# Reading the interface between a minibinder and a spore coat protein

The surface covered by this binder was a long, mostly helical face of a spore coat protein from a Bacillota bacterium. Leucine, valine, cysteine and tyrosine side chains formed a largely nonpolar stretch, with charged and polar groups around it. A minibinder of 93 residues lay against this face, mainly through its helices 1 and 3, with a smaller footprint from helix 4.

Target sequence: MVQTQGLTPTESWFAHEQLSKEQLCLKKCGIYSNQIQDPQLKGSVQRLIDSCQRHVNALQGIVGQTNM

Starting binder: SRIEEFIKEIIKIMENFVKKLKNGENPEEANEEFAKDLLEKREEIKVKDKEEIELGEPIAESKVRDFLEVAFTLLRGFEVMKFFNLPVEEFFQ

Co-folded model of the target and the binder:
Amino acid sequence: MVQTQGLTPTESWFAHEQLSKEQLCLKKCGIYSNQIQDPQLKGSVQRLIDSCQRHVNALQGIVGQTNM
Amino acid sequence: SRIEEFIKEIIKIMENFVKKLKNGENPEEANEEFAKDLLEKREEIKVKDKEEIELGEPIAESKVRDFLEVAFTLLRGFEVMKFFNLPVEEFFQ
């Protein structure tokens, strides 16, 4: 087994699990944002979506460096 | 609506955590408070949801539960970012 970039199998699973959860959260927030009528709450949900997207982007970078 | 009220409360807990990080507060202490606030809110919602079921008018369960899950995912995301030495402040803007 060849290890590159310093990710162990456990670290890789940790990152993948979190990425999967963040992607699901992002999708659900997007759906619910369309159903929210209160403009202030809709804005708050959009900011949350932006944060989740940043987390997804960071985690995708981490898992995308996984070798094999 | 009642659903939107619970969602607002959950988001406010998340926003308070982000605000503490932006204000330069100790990240571990802020995360502990975040966890405490979420656990308390989850218990509050469970109690009220149980009361609503007994009265025949449950809170719209999946939406509120999903936003709780988002909040707990964010809570765990803090630990992931620290584990990988990522700048937590940058990701919680």

All structures and outcomes here were computed rather than measured, with each mutation judged by how a predicted complex scored. Each variant was compared with the template, meaning the best design up to that point.

## The middle of helix 3 and the binder's tail

The mutation F67L changed binder Phe67, a helix 3 residue whose ring rested against Tyr32, Val45 and Leu48 of the target. This variant scored below the template and was set aside. Leucine still reached Tyr32 but neither of the other two, and binder Val70 also lost its contact with target Leu48. New contacts elsewhere, including some between helix 1 and target Ile36, did not compensate. Leucine is hydrophobic too, but it was probably too small to span this patch.

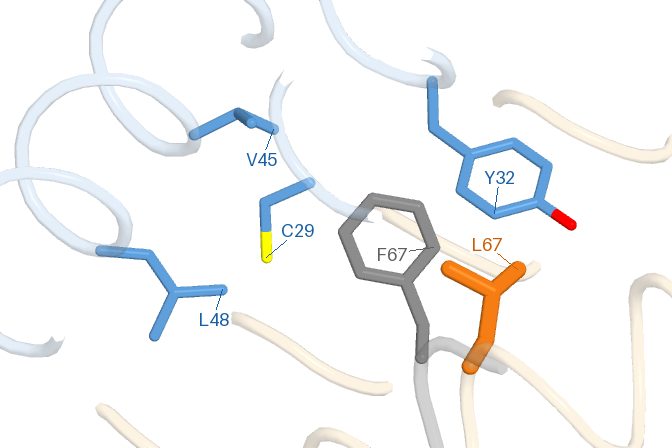
Close-up of F67L with target Cys29, Tyr32, Val45 and Leu48, showing the old side chain in gray, the new one in orange and the target's residues in blue. The close-ups each come from a single predicted structure, whose polar contacts are dashed; the text follows the consensus of the predictions, so the two can differ.

One helical turn along, V70L lengthened binder Val70, which sat among target Cys25, Cys29 and Leu48. The result scored far below the template, and the binder could no longer be placed on the target with confidence. Where helices approach closely there is little spare room, so a single added carbon may have been enough to hold them apart.

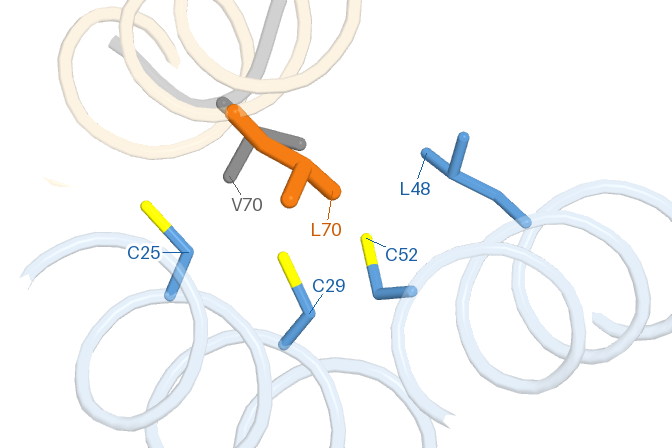
V70L beside target Cys25, Cys29, Leu48 and Cys52.

F92S put serine in place of binder Phe92, a helix 4 residue that had no consistent contact with the target. It scored far below the template, with no dependable binding arrangement predicted. Direct contacts did not explain this. The ring may have supported the binder's own fold or kept helix 4 in position, which a small polar side chain would do poorly.

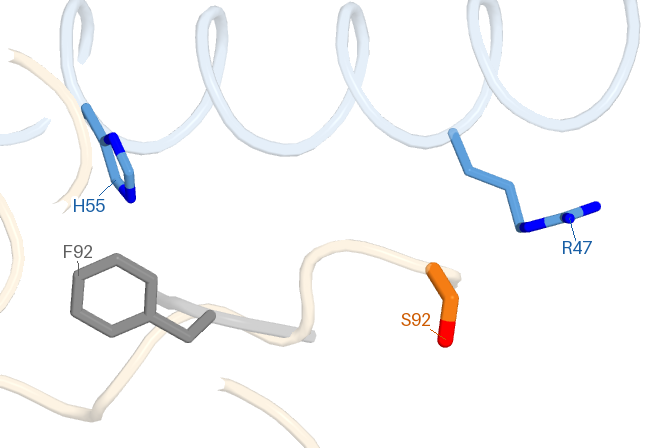
F92S, with the variant superimposed on the earlier design's pose, near target Arg47 and His55.

Back in helix 3, F67S exchanged the ring that met target Tyr32, Val45 and Leu48 for a short side chain bearing a hydroxyl. Its score fell far below that of the template, and the position of the binder became uncertain. Phenylalanine, leucine and serine thus ranked in order of decreasing nonpolar bulk, suggesting that this part of the target needed broad hydrophobic cover.

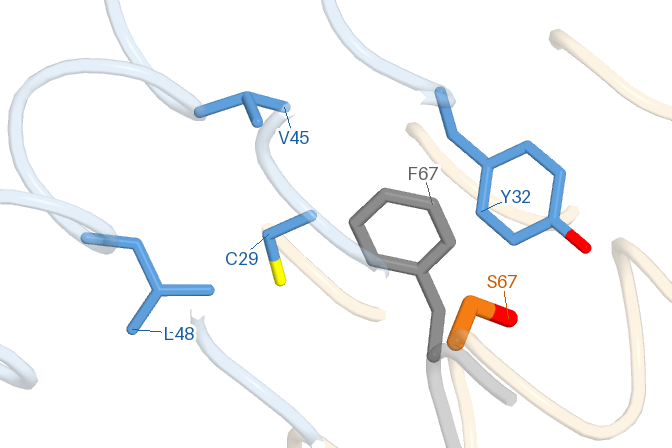
F67S among target Cys29, Tyr32, Val45 and Leu48.

## Around target Tyr32

Binder Lys63, in helix 3, lay along target Tyr32 and formed a hydrogen bond with target Gln35. K63M replaced it with an uncharged chain of similar shape. The variant scored above the starting design and became the template, so Met63 was carried forward.

Methionine lay against both Tyr32 and Gln35, without the hydrogen bond. Elsewhere, binder Phe67 picked up target Cys29, while binder Met81 lost target His55. A flexible, sulfur-containing chain packs well on an aromatic ring, and it probably covered this spot without the cost of partly burying a charge.

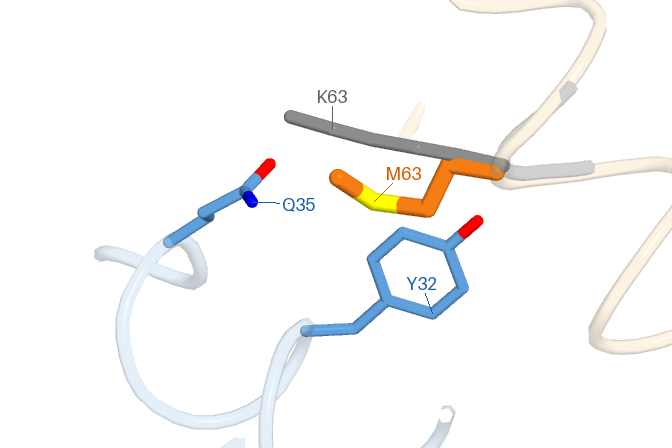
K63M next to target Tyr32 and Gln35.

D66S shortened binder Asp66, which touched target Lys28 and Tyr32, making a salt bridge to the lysine and a hydrogen bond to the tyrosine. This design scored below the new template. Serine preserved both the packing and the hydrogen bond with Tyr32, but all contact with Lys28 disappeared. The likely cost was the loss of a negative partner for that positive charge.

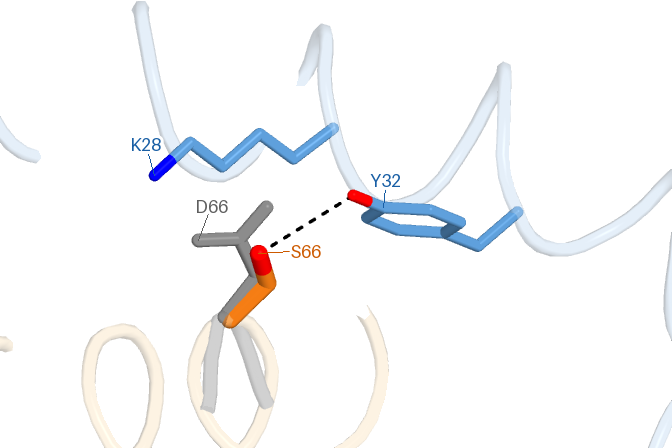
D66S with target Lys28 and Tyr32.

## Helix 1 and the patch around target His55

In helix 1, E4A trimmed binder Glu4 to a methyl side chain. The glutamate had hydrogen bonded to the backbone of target Gln37 and Asp38 and leaned on target Leu41, while sitting near the like charge of Asp38. The variant scored about level with the template, which stayed in place. Alanine only grazed Leu41, and the contact between binder Phe67 and target Cys29 lapsed. Relief from repulsion may have balanced the lost hydrogen bonds, or the position may simply have contributed little.

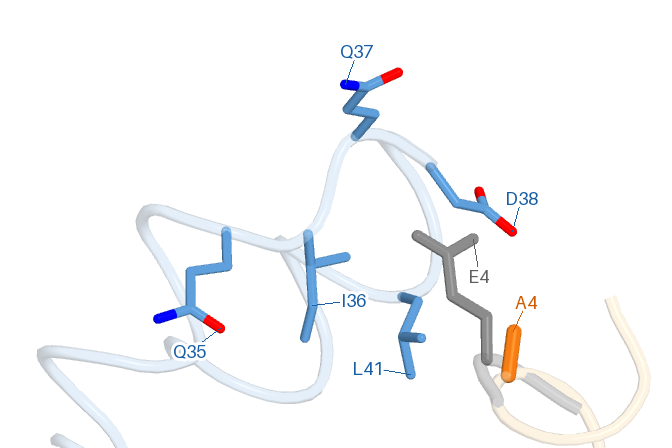
E4A alongside target Gln35, Ile36, Gln37, Asp38 and Leu41.

G77K introduced a long, positive side chain at binder Gly77 in helix 3, which had only brushed target Gln18. It scored below the template. Lysine nevertheless formed a salt bridge with target Glu22 and both hydrogen bonded to and lay against target His55, while binder Phe67 again lost target Cys29. Crowding, or the cost of stripping water from the lysine, may have outweighed the new interactions. Added contacts were no guarantee of a better design.

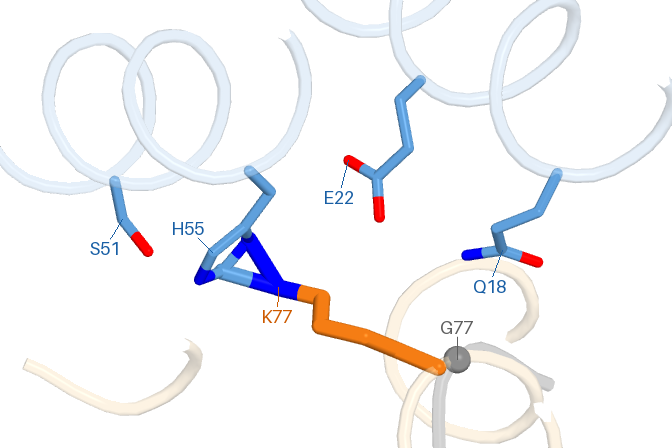
G77K surrounded by target Gln18, Glu22, Ser51 and His55.

With E4F, an aromatic ring replaced the binder glutamate that bonded to the target's loop backbone and touched target Leu41. The score was neither clearly above nor below the template's, and Glu4 was kept. Phenylalanine settled against target Ile36 and Leu41, but binder Ile7 lost its own contact with Leu41. Since acidic, small and aromatic residues fared alike, position 4 appeared to be a tolerant edge of the interface.

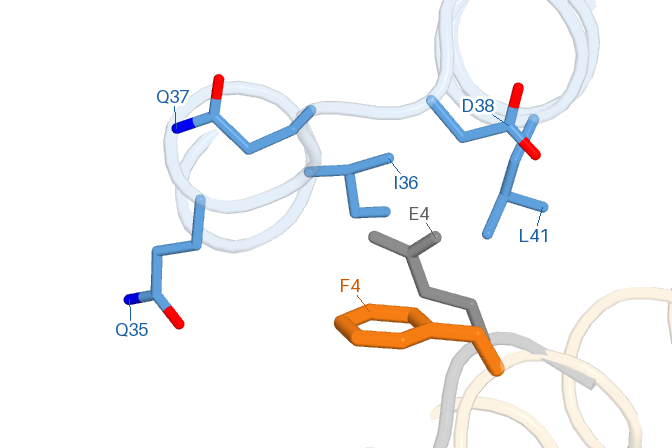
E4F beside the target segment from Gln35 to Asp38, together with target Leu41.

F91H altered binder Phe91 in helix 4, which covered target His55, Ala58 and Leu59 and had a backbone hydrogen bond to His55. The histidine variant scored below the template. It retained the bond and the packing at His55 but no longer met Ala58 or Leu59, although binder Met81 regained target His55. The smaller, more polar ring was probably a poorer match for those nonpolar side chains.

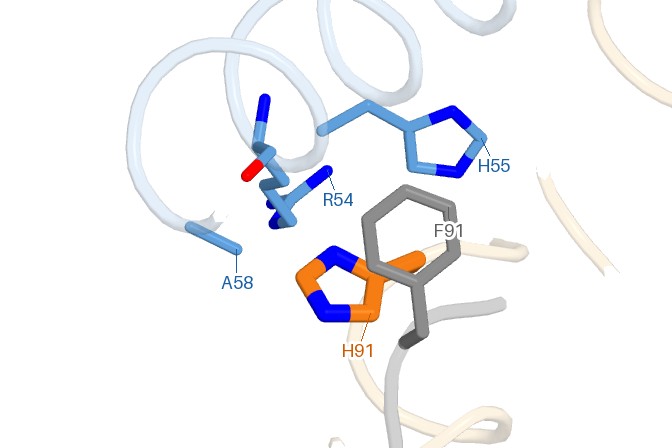
F91H, with the old binder superimposed on the new pose, near target Arg54, His55 and Ala58.

Binder Ile7 rested on target Leu41, and I7L moved the branch point of this helix 1 side chain without changing its size. That change scored below the template. The new leucine touched target Ile36 as well as Leu41, and binder Phe91 gained target Arg54, so the contacts offered no explanation. Isoleucine's shape may have fitted better among the surrounding helices.

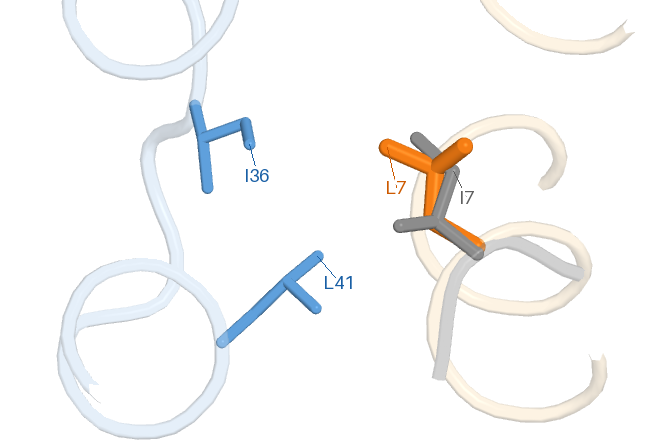
Binder mutation I7L with target Ile36 and Leu41.

F91S swapped the binder ring lying over target His55, Ala58 and Leu59 for serine. The variant came in below the template. Ser91 had no stable contact with the target, and binder Val80 and Phe83 both lost target Phe14, though binder Arg76 and Met81 made new contacts. Taken with the histidine result, this suggested that position 91 served best as a large nonpolar cover for the patch.

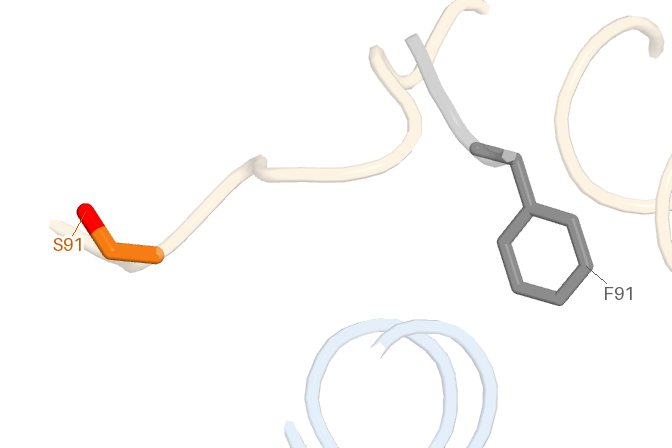
F91S, with the old binder superimposed on the new pose and no target residue near enough to be drawn.

## The second half of helix 3 and its neighbors

E79L replaced binder Glu79, which made only glancing contact with target Phe14, with a hydrophobic residue. It scored on a par with the template and was not adopted. Leucine merely skimmed Phe14 as well, so this position probably lay too far from the target for its chemistry to matter much.

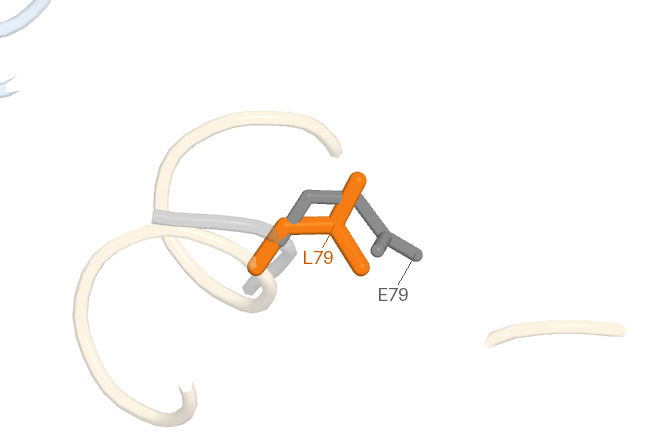
E79L, with no target residue near enough to be drawn.

At the end of helix 3, binder Phe84 contacted target Leu7, Glu11 and Ala15, and F84L reduced it to a smaller aliphatic residue. Scoring above the template, this variant took its place and carried both Met63 and Leu84 forward. Leucine kept target Leu7 and Glu11 but gave up Ala15, while neighboring binder Phe83 gained target Thr10. Less bulk may have let the end of the helix sit more comfortably. The same substitution had been unfavorable at position 67, which showed how much its effect depended on the surroundings.

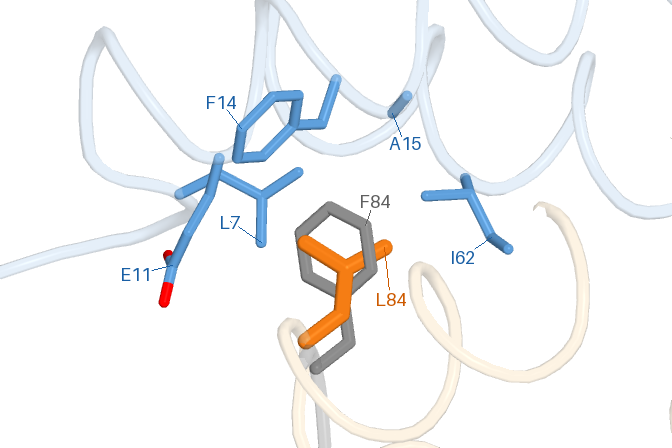
F84L among target Leu7, Glu11, Phe14, Ala15 and Ile62.

L86V shortened binder Leu86, a residue in the loop after helix 3 that leaned on target Ile62. The score was essentially unchanged, and the template kept its leucine. Valine scarcely reached Ile62, implying that close packing from this loop position was not essential.

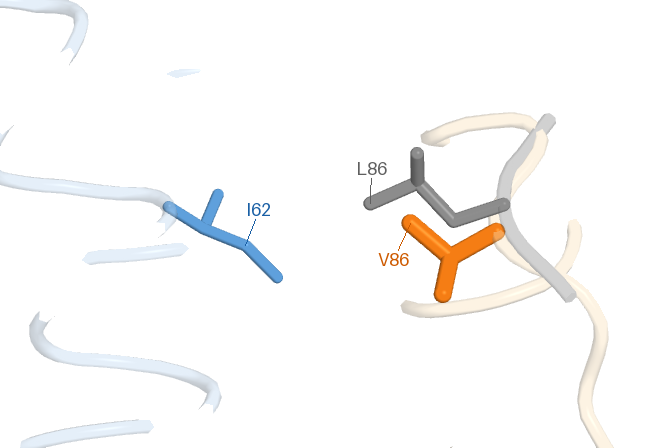
L86V next to target Ile62.

In the current template, binder Phe92 touched target His55, and F92I turned its ring into a branched aliphatic chain. This variant scored below the template. Isoleucine made no lasting contact with the target. Binder Leu74 also lost target His55, and binder Arg76 lost its hydrogen bond to target Gln18 and its contact with target Lys21. These wider changes fitted the idea that Phe92 helped organize the binding face, a role that isoleucine seemed to fill in part and serine hardly at all.

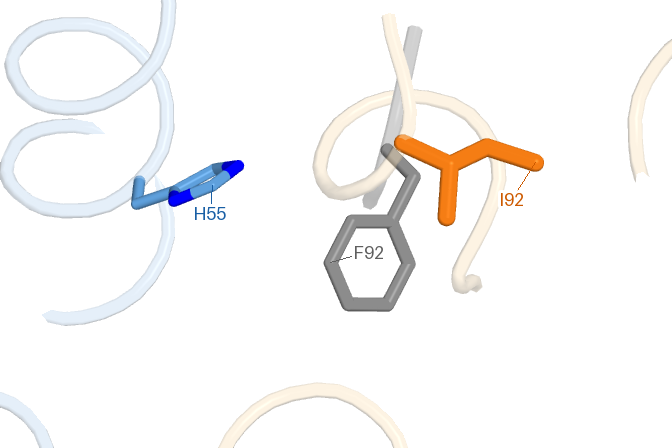
F92I near target His55.

L84W placed tryptophan where binder Leu84 met target Leu7 and Glu11. The design scored far below the template. The new ring touched target Leu7 and Ile62 but left Glu11, and further along the helix, binder Leu74 parted from target His55 and binder Arg76 from target Gln18 and Lys21. With leucine ahead of both phenylalanine and tryptophan, limited space was the simplest interpretation: the bulky indole probably disturbed the seating of helix 3.

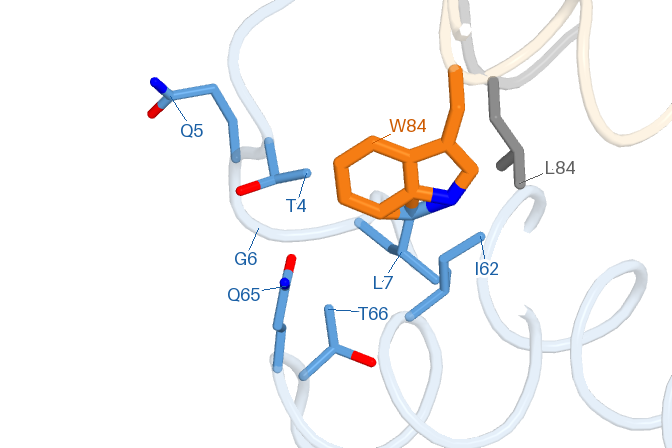
L84W with target Leu7, Ile62 and nearby residues, including Thr4, Gln65 and Thr66.

T73V exchanged the hydroxyl of binder Thr73 for a methyl group. The threonine had nestled against target Lys21, Glu22 and Cys25, with a backbone hydrogen bond to target Gln18. The variant scored about the same as the template and was not carried forward. Valine reproduced all of those contacts. The two residues are nearly identical in shape, so shape probably counted for more here than the hydroxyl.

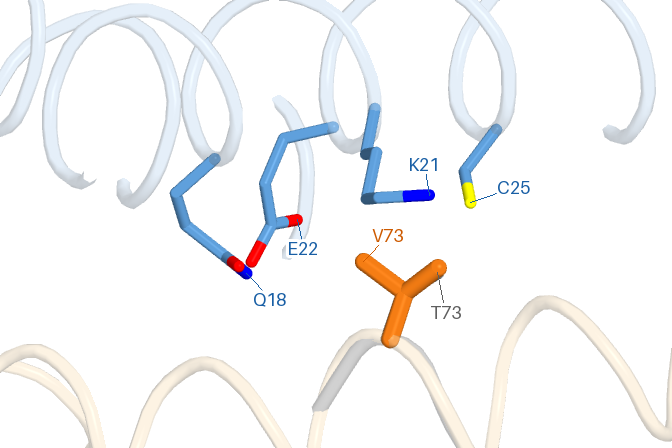
T73V with target Gln18, Lys21, Glu22 and Cys25.

## The interface as a whole

The best design combined K63M and F84L. It scored far above the starting binder, and its interface was predicted with confidence.

Final binder: SRIEEFIKEIIKIMENFVKKLKNGENPEEANEEFAKDLLEKREEIKVKDKEEIELGEPIAESMVRDFLEVAFTLLRGFEVMKFLNLPVEEFFQ

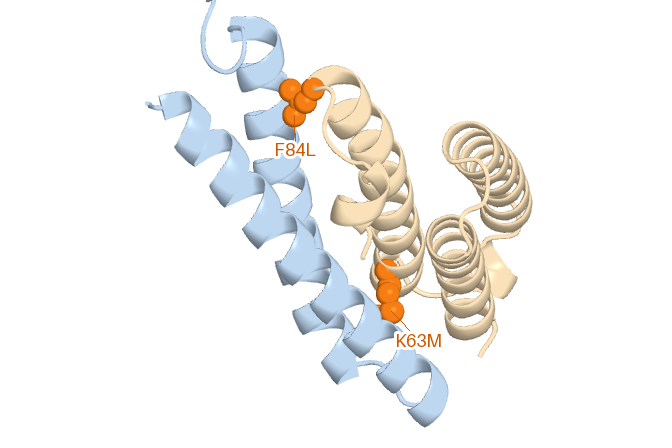
The whole final complex, with the target in pale blue, the binder in pale orange and the side chains changed by K63M and F84L as orange spheres.

The predictions favored a binder that gripped this target through helix 3, using nonpolar side chains of closely matched size. On the binder, that meant a broad phenylalanine at 67 over target Tyr32, Val45 and Leu48, a compact valine at 70 beside target Cys25, and a medium-sized leucine at 84 against target Leu7 and Glu11. Around target Tyr32, they preferred uncharged methionine at binder position 63, with aspartate at 66 to pair with target Lys28.

In support, the predictions favored binder Ile7 against target Leu41, and phenylalanines at binder positions 91 and 92 near target His55. Binder positions 4, 73, 79 and 86 tolerated the substitutions tried. The changes to avoid, by these predictions, were extra bulk at 70 or 84, lysine in place of Gly77, leucine at 7, loss of the acid at 66, and smaller or more polar replacements for the rings at 67, 91 and 92.